The target is a DUF4258 domain-containing protein from Propionibacteriaceae.

Target sequence: MKLKLTQAARKHRIGAARIAHVVSTSQPTVGVRPSGEPEYYWIGGDDRGLELEIVGVLVQTDGEPTMLIIHAMPTALRRK

Starting minibinder sequence: MNAFARQLKLSILEDAYKEIKNGKSLKEVVGEVFGIYSEEEFEAILKKYGLEYDAKAVLLKLAEEDFGEEFAEIAKERFEEIEQ

The two are predicted to dock like this:
Amino acid sequence: MKLKLTQAARKHRIGAARIAHVVSTSQPTVGVRPSGEPEYYWIGGDDRGLELEIVGVLVQTDGEPTMLIIHAMPTALRRK
Amino acid sequence: MNAFARQLKLSILEDAYKEIKNGKSLKEVVGEVFGIYSEEEFEAILKKYGLEYDAKAVLLKLAEEDFGEEFAEIAKERFEEIEQ
């Protein structure tokens, strides 16, 4: 599985390597987008001990499946 | 670091190195992979470690600092395979 970030996912300046740690060490909640693709939610600690909230969409490519990260943010910054 | 986490981080670094070789800037890649977007922060890192503006040297040093020496050696081997 490959991991890639959208422009929106970079808004809070969390690098892909920290996101990868959460994705590979936490259990996601799985949902479905309005368009039908599976959507994954993580809340977990990164390799520096910061708790992150992450959303990804799994897309198929010619090679490895890609987890496309559309949102990544420290949980401390969440509204409400 | 578990094997799945290692594989995922190595894949990110391999893709980053390939993108640089295809014309993407080192500053952009370092921001995307390591979250270092400030020019001041990036320049401070180059000065701290005595690094030239070289993609291989910078990526491997940052990988060593964040993930350890063993990981950085594996990443170096993967970069060298990409160079062939």

All structures and effects described here are computed, from predicted complexes assessed at the interface, rather than measured.

## Round 1: position 12

The first swap is Ile12 to Thr, in the binder's first helix, where the isoleucine rests against the target's Ala16. Compared with the starting design, predicted affinity decreases sharply. Thr12 only grazes the target's Ala16 and Ala20, so the smaller, more polar side chain probably covers this nonpolar patch poorly. The starting design remains the incumbent.

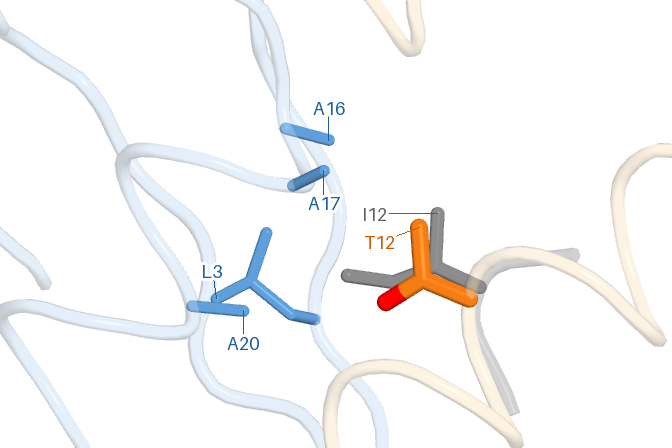
Ile12 to Thr near the target's Leu3, Ala16, Ala17 and Ala20, with the old side chain gray, the new one orange and target residues blue. The close-ups each come from a single predicted structure, whose polar contacts are dashed; the discussion ignores those that don't recur across predictions.

## Round 2: position 5

Ala5 to Leu enlarges a first-helix residue that just brushes the target's Ser24. The modelled interface deteriorates. Leu5 does reach the target's Ala20, His21 and Ser24, but the binder's Lys9 loses its hydrogen bond and packing with His21. The leucine may be crowding out a useful neighbor, and it is not kept.

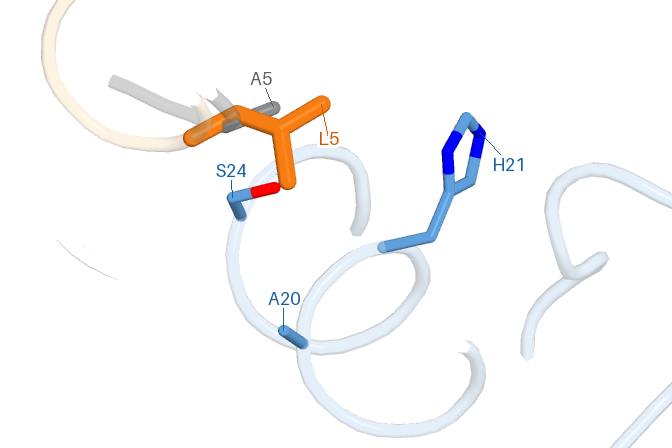
Ala5 to Leu beside the target's Ala20, His21 and Ser24.

## Round 3: position 8

Next is Leu8 to Thr. This first-helix leucine nestles among the target's Met1, Leu3 and Ala20. The swap is predicted to be very harmful, and the binder no longer has a reliable placement on the target. Threonine likely lacks the reach and hydrophobic surface to join those three residues. Leu8 stays.

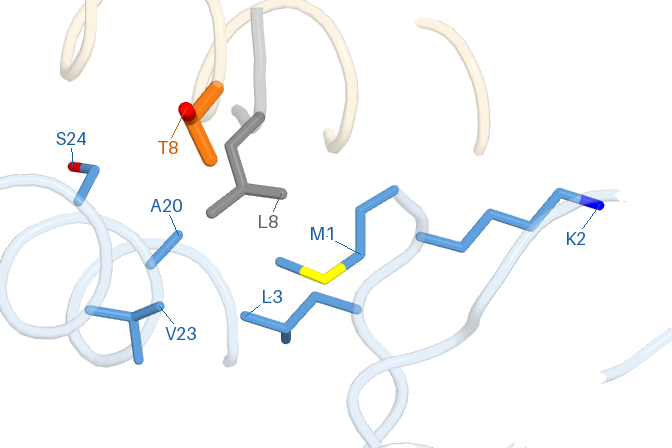
Leu8 to Thr among the target's Met1, Lys2, Leu3, Ala20, Val23 and Ser24.

## Round 4: positions 15 and 32

Asp15 to Gln comes with Glu32 to Leu. Asp15, in the first helix, forms a salt bridge with the target's Lys2. Glu32, in the second, lies along the target's Arg10, pairs with its charge and makes a backbone-to-backbone hydrogen bond with Ala16.

Predicted affinity decreases, so both swaps are dropped. Gln15 finds no lasting contact, while Leu32 keeps the packing and the backbone bond. Two salt bridges disappear together, and this round cannot tell which loss matters.

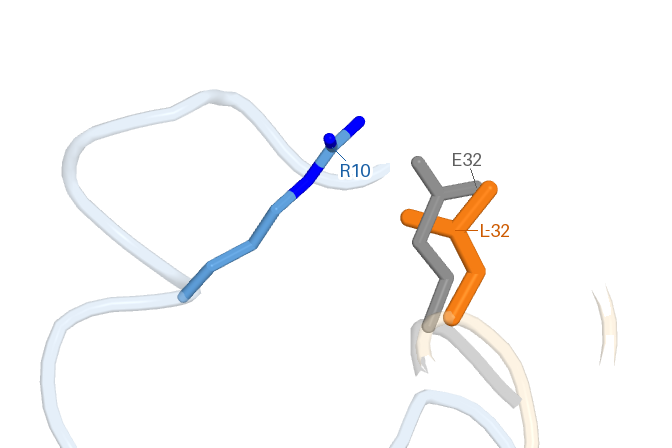
Glu32 to Leu next to the target's Arg10.

## Round 5: position 11

Ser11 to Ile changes a first-helix residue in light contact with the target's Lys2. This is predicted to be harmful, and the incumbent stands. Ile11 makes no consistent contact with the target, so its added hydrophobic surface seems to go unused, though the contacts offer little explanation beyond that.

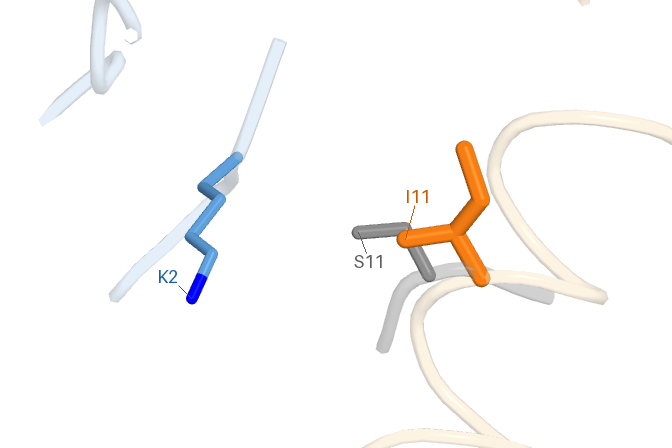
Ser11 to Ile near the target's Lys2.

## Round 6: positions 13 and 15

Both swaps are in the first helix: Leu13 to Tyr, at a residue with no regular target contact, and Asp15 to Glu, at the partner of the target's Lys2. The modelled interface deteriorates badly.

Tyr13 only skims the target's Ala17, and Glu15 fails to hold Lys2 despite keeping the negative charge. The binder's Leu8 gains contact with Val23, but its Asp66 loses a salt bridge to the target's Arg48 and sits near the like-charged Asp47. Such distant changes suggest that the whole binder shifts. Neither swap is kept.

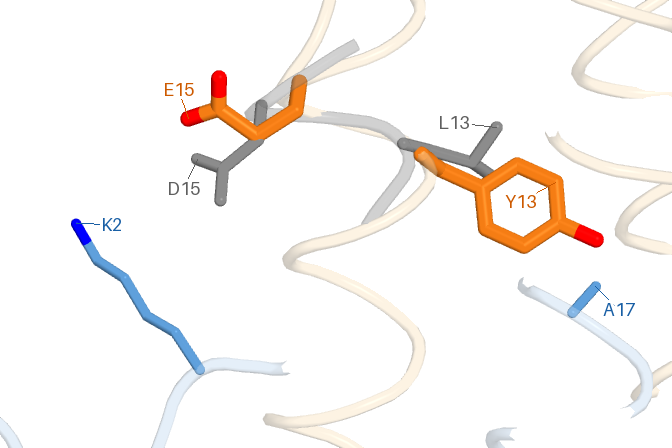
Asp15 to Glu and Leu13 to Tyr, with the target's Lys2 and Ala17.

## Round 7: position 32

Glu32 to Ile replaces the residue that packs and pairs with the target's Arg10 and bonds to the Ala16 backbone. Predicted affinity increases, making this the new incumbent.

Ile32 retains the packing and the backbone bond, and the binder's Asn2 gains a hydrogen bond to the backbone of the target's Ser24. The salt bridge is evidently dispensable, perhaps because lying against the arginine's carbon chain matters more than matching its charge. In hindsight, that casts suspicion on Gln15 in round 4, although leucine and isoleucine need not behave alike.

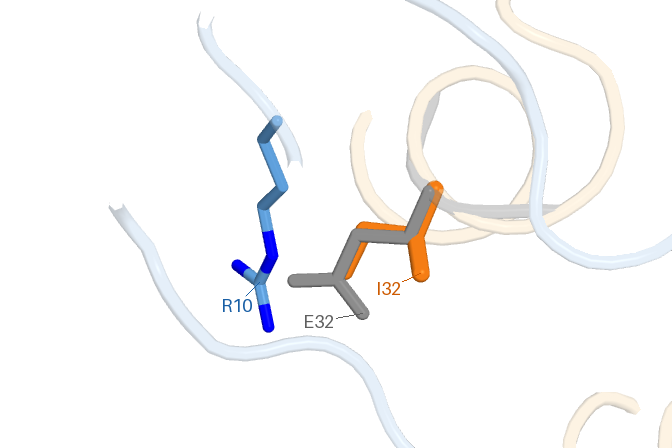
Glu32 to Ile against the target's Arg10.

## Round 8: positions 8 and 67

Leu8 to Ile is paired with Phe67 to Arg. Leu8 contacts the target's Met1, Leu3 and Ala20, while Phe67, in the fourth helix, leans on its Ala17 and Asp47. The pair is predicted to be severely harmful and is discarded.

No dependable bound arrangement emerges. Isoleucine branches closer to the backbone than leucine and may fit poorly, while arginine puts a charge where a ring covered Ala17. Either could be responsible.

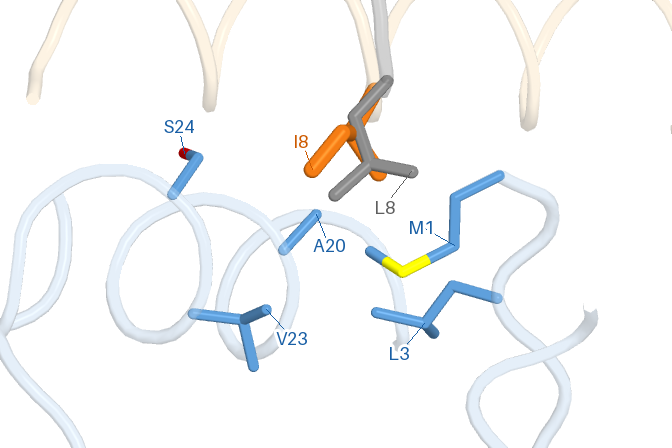
Leu8 to Ile, overlaid on the incumbent's pose, with the target's Met1, Leu3, Ala20, Val23 and Ser24.

## Round 9: position 12

Ile12 to Asp alters a side chain that, in the incumbent, touches the target's Leu3 as well as Ala16. Predicted affinity decreases steeply, and the model cannot place the binder with confidence. Burying a carboxylate against two nonpolar residues would cost it its water without supplying a partner, which is the likely problem. The incumbent keeps Ile12.

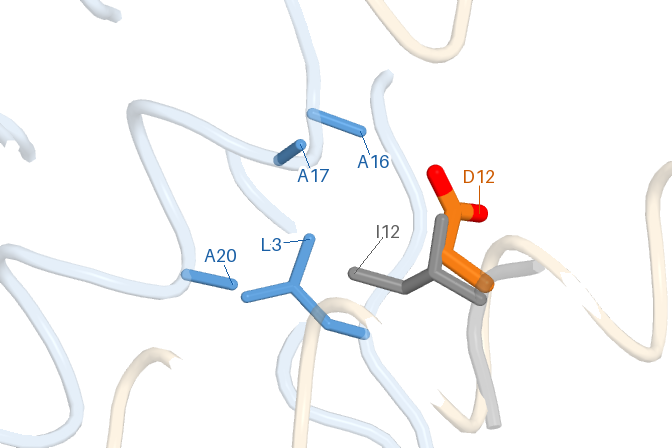
Ile12 to Asp, superimposed on the incumbent's pose, near the target's Leu3, Ala16, Ala17 and Ala20.

## Round 10: positions 15, 37 and 66

The swaps are Asp15 to Ala, Tyr37 to Ser and Asp66 to Glu. Asp15 pairs with the target's Lys2, the loop residue Tyr37 lies against its Arg13, and Asp66 in the fourth helix pairs with its Arg48.

The modelled interface deteriorates drastically, leaving no trustworthy docking, and all three are rejected. Removing both a charge pair and an aromatic contact is a plausible cause, but the individual costs cannot be separated.

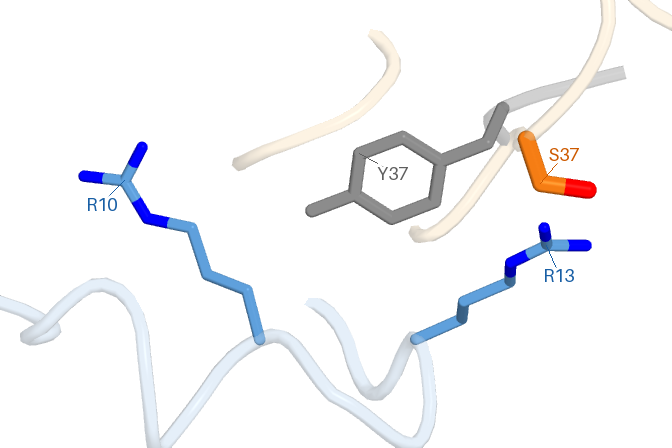
Tyr37 to Ser, placed on the incumbent's pose, with the target's Arg10 and Arg13.

## Round 11: positions 32 and 79

Ile32 to Glu restores the original residue where isoleucine meets the target's Arg10 and the Ala16 backbone. With it comes Phe79 to Leu, in the fifth helix, where there is no persistent target contact. Predicted affinity decreases greatly, and the incumbent is unchanged.

Glu32 packs against Arg10 and makes a hydrogen bond involving backbone, but the salt bridge does not return and the Ala16 bond is gone. The binder's Leu8 trades Met1 for Val23, Lys9 loses its bond to His21, and Asp15 lets go of Lys2. Leu79 also stays off the target, so any effect it has is presumably through the binder's own fold.

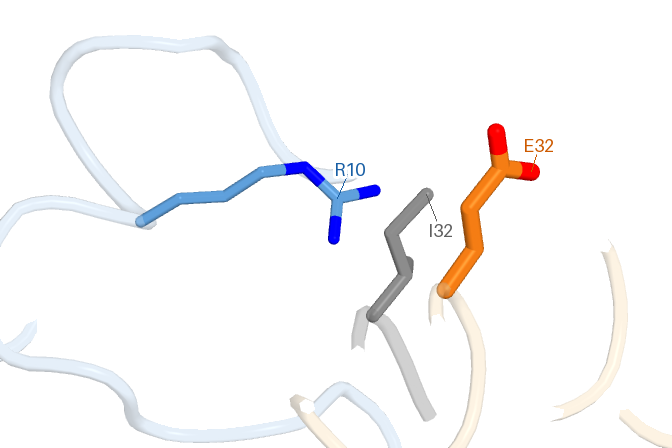
Ile32 to Glu beside the target's Arg10.

## Round 12: positions 4, 8 and 66

This round combines Phe4 to Trp, Leu8 to Phe and Asp66 to Ser. Phe4, early in the first helix, covers the target's Met1 and Ser24. Leu8 sits among Met1, Leu3 and Ala20, and Asp66 pairs with Arg48. The combination is predicted to be harmful and is set aside.

Trp4 touches the target's Met1 and Met67, and Phe8 spreads over Met1, Lys2, Leu3, Val23 and Met67. The binder's Ser11 and Phe34 also gain contacts. However, Ser66 cannot make the salt bridge, and Lys9 leaves the target's His21. The larger rings may reseat the helix, gaining new contacts at the expense of better ones.

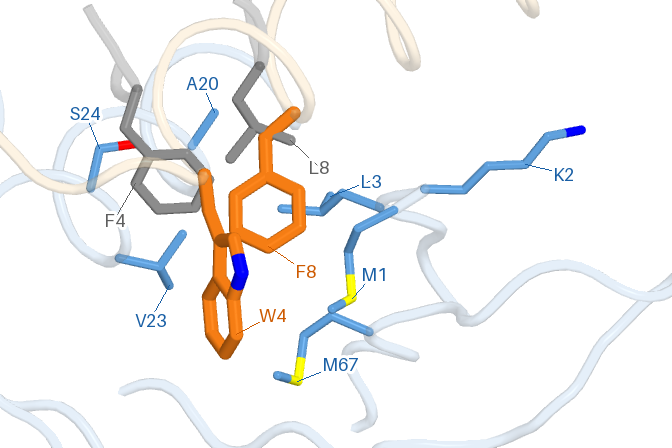
Leu8 to Phe and Phe4 to Trp, with the target's Met1, Lys2, Leu3, Ala20, Val23, Ser24 and Met67.

## Round 13: positions 2, 5 and 8

Here the swaps are Asn2 to Met, Ala5 to Leu and Leu8 to Val. Asn2, in the binder's opening loop, bonds to the backbone of the target's Ser24. Ala5 brushes Ser24 and Thr25, and Leu8 contacts Met1, Leu3 and Ala20.

The modelled interface deteriorates severely, with no well-defined binding position, so none is retained. Valine, like threonine and isoleucine, branches at its first side-chain carbon, and all three coincide with an uncertain pose at position 8. That shape may be a poor fit, but only threonine was tested alone, and Leu5 was already unfavorable.

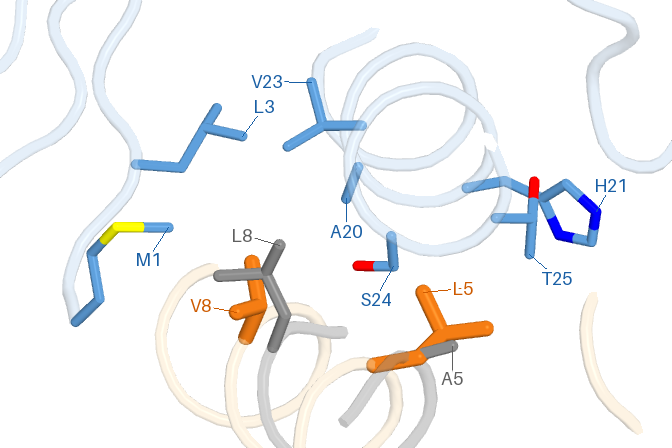
Leu8 to Val and Ala5 to Leu, with the target's Met1, Leu3, Ala20, His21, Val23, Ser24 and Thr25.

## Round 14: positions 5, 12 and 66

Ala5 to Glu, Ile12 to Thr and Asp66 to Glu arrive together. Ala5 lightly touches the target's Ser24 and Thr25, Ile12 rests on Leu3 and Ala16, and Asp66 pairs with Arg48. The modelled interface improves, and all three enter the incumbent.

Glu5 hydrogen-bonds to the target's His21 and packs against His21 and Ser24, despite nearing the like-charged Asp47. The binder's Lys9 gives up its His21 bond and gains contact with Ala20. Glu66 preserves the salt bridge, while Thr12 makes only faint contact.

Unlike Leu5, Glu5 replaces the hydrogen bond that Lys9 loses, which could explain the gain, though no swap is isolated. Given round 1, Thr12 is probably being carried by the others.

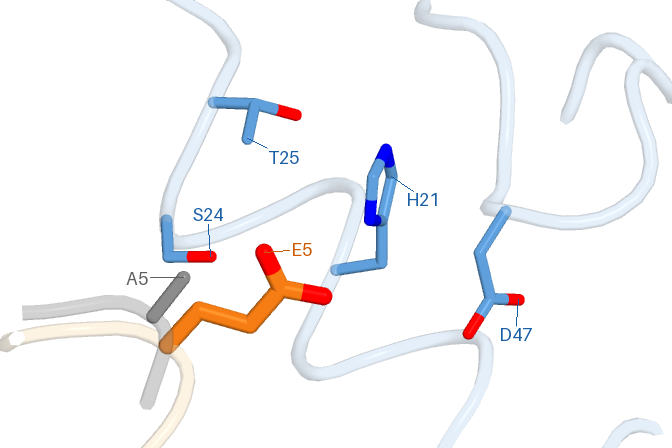
Ala5 to Glu with the target's His21, Ser24, Thr25 and Asp47.

## Round 15: positions 2 and 32

Asn2 to Val changes a residue that now only grazes the target's Ser24 and Thr25, and Ile32 to Asn changes the one against Arg10 and the Ala16 backbone. Together they are predicted to be harmless, but bring no clear gain, so the incumbent stays.

Val2 has no stable contact. Asn32 keeps both of isoleucine's interactions and adds a hydrogen bond to Arg10, suggesting that position 32 need not be hydrophobic. Meanwhile, the binder's Glu5 moves from the target's His21 toward Thr25, Lys9 takes back the His21 bond, and Leu8 reaches Val23.

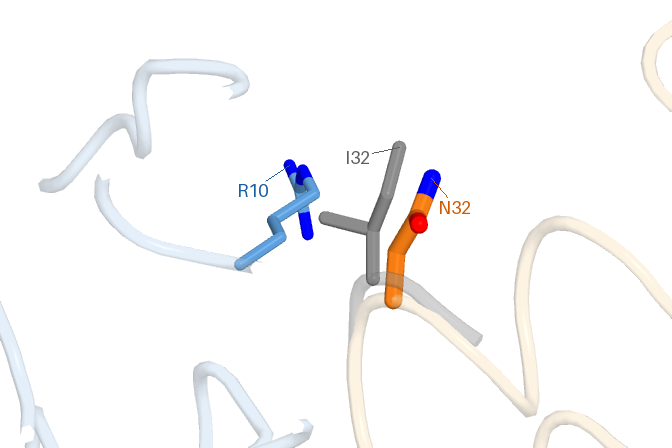
Ile32 to Asn alongside the target's Arg10.

## Round 16: positions 15, 32 and 84

The swaps are Asp15 to Glu, Ile32 to Glu and Gln84 to Ser. Asp15 pairs with the target's Lys2, Ile32 meets Arg10 and the Ala16 backbone, and the terminal Gln84 has no regular contact. Predicted affinity decreases, and the set is dropped.

Glu15 touches Lys2 without a salt bridge, again suggesting that aspartate's shorter length suits this pairing. Glu32 keeps the packing and backbone bond and regains its salt bridge, but the binder's Lys24 now sits near the like-charged Arg10. Ser84 remains off the target.

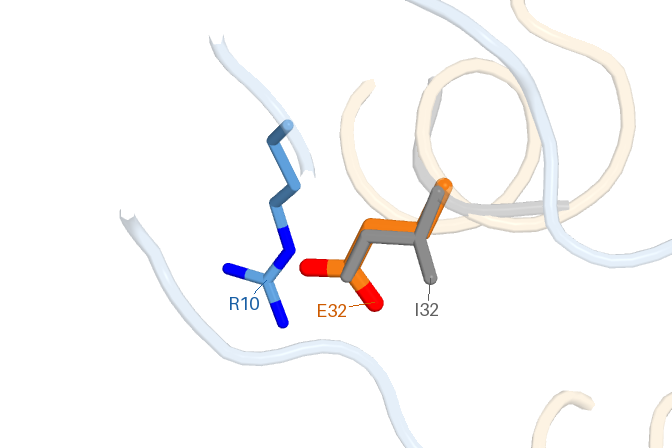
Ile32 to Glu, shown with the target's Arg10.

## Round 17: positions 4 and 12

Phe4 to Tyr is combined with Thr12 to Leu. Phe4 lies over the target's Met1 and Ser24, and Thr12 scarcely reaches Leu3 and Ala16. The pair is predicted to be helpful and becomes the incumbent.

Tyr4 keeps the same partners, while Leu12 restores firm packing against Leu3 and Ala16. Refilling that nonpolar patch is the likelier source of the gain, consistent with rounds 1 and 9, but a contribution from tyrosine cannot be excluded.

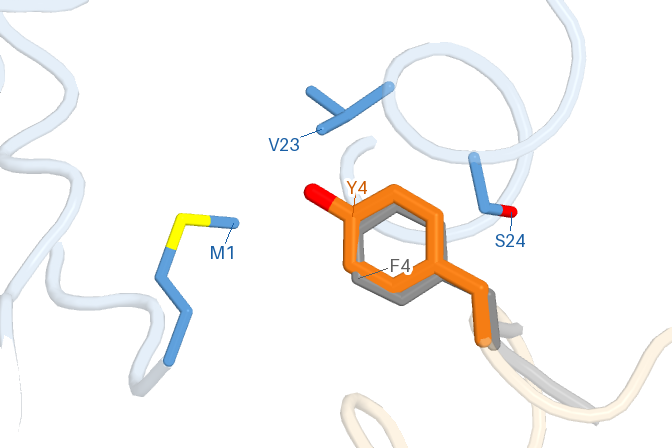
Phe4 to Tyr with the target's Met1, Val23 and Ser24.

## Round 18: positions 5, 11 and 33

This round makes Glu5 to Gln, Ser11 to Asp and Val33 to Thr. Glu5 bonds to the target's His21 and packs on it and Ser24, while Ser11 brushes Lys2. Val33, in the second helix, makes backbone-to-backbone hydrogen bonds with the target's Ala16 and Ala17.

Predicted affinity decreases dramatically, and the binder's placement becomes uncertain, so the incumbent holds. Threonine could disturb the local backbone geometry, or the altered charges could unsettle the first helix, but there are no reliable contacts to decide between them.

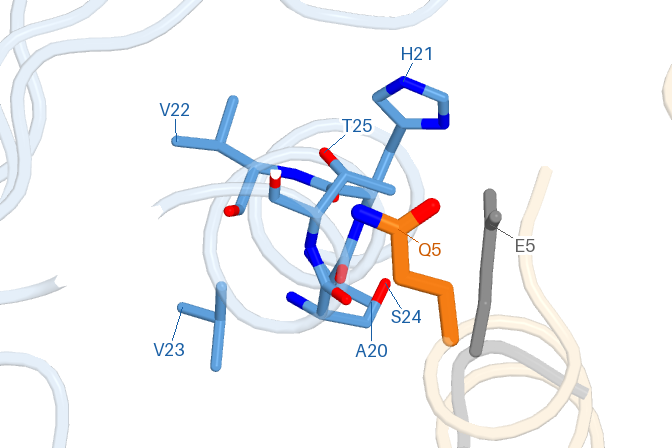
Glu5 to Gln, laid over the incumbent's pose, with the target's Ala20, His21, Val22, Val23, Ser24 and Thr25.

## What the predictions favor

The best design is the one from round 17. Relative to the start it carries Phe4 to Tyr, Ala5 to Glu, Ile12 to Leu, Glu32 to Ile and Asp66 to Glu. Its interface is confidently modelled, and its predicted affinity is far higher.

Final sequence: MNAYERQLKLSLLEDAYKEIKNGKSLKEVVGIVFGIYSEEEFEAILKKYGLEYDAKAVLLKLAEEEFGEEFAEIAKERFEEIEQ

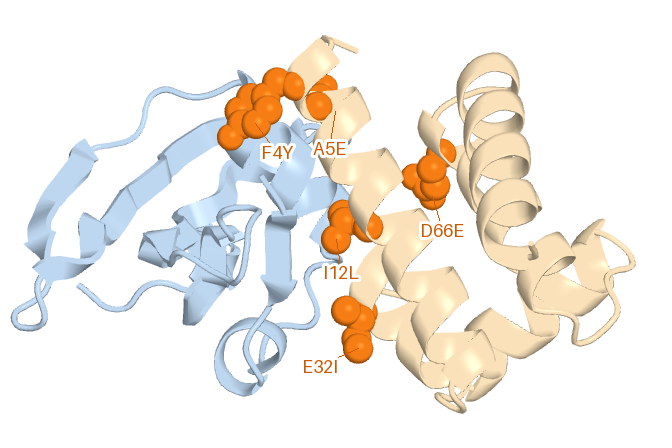
The final complex, with the target pale blue, the binder pale orange and side chains that differ from the start as orange spheres.

The predictions favor a nonpolar stripe on the binder's first helix. Leucine at 8 fits the target's Met1, Leu3 and Ala20, leucine or isoleucine at 12 covers Leu3 and Ala16, and tyrosine or phenylalanine at 4 lies over Met1 and Ser24.

Around that stripe they favor well-placed polar partners: glutamate at 5 for the target's His21, aspartate at 15 for Lys2, and an acidic residue at 66 for Arg48. In the final model, the binder's Lys9 also pairs with the target's Asp47, and Asn2 bonds to the Ser24 backbone.

At 32, an uncharged residue that lies along the target's Arg10 is preferred, with isoleucine best supported and asparagine apparently tolerated. The backbone bonds from positions 32 and 33 to the target's Ala16 and Ala17 look worth preserving. So do the binder's Tyr37 on Arg13 and Phe67 on Ala17, although neither was changed alone.

The models argue against short or beta-branched residues at 8, aspartate or an uncompensated threonine at 12, replacing Asp15 even with glutamate, and added bulk that leaves the target's His21 without a hydrogen-bond partner.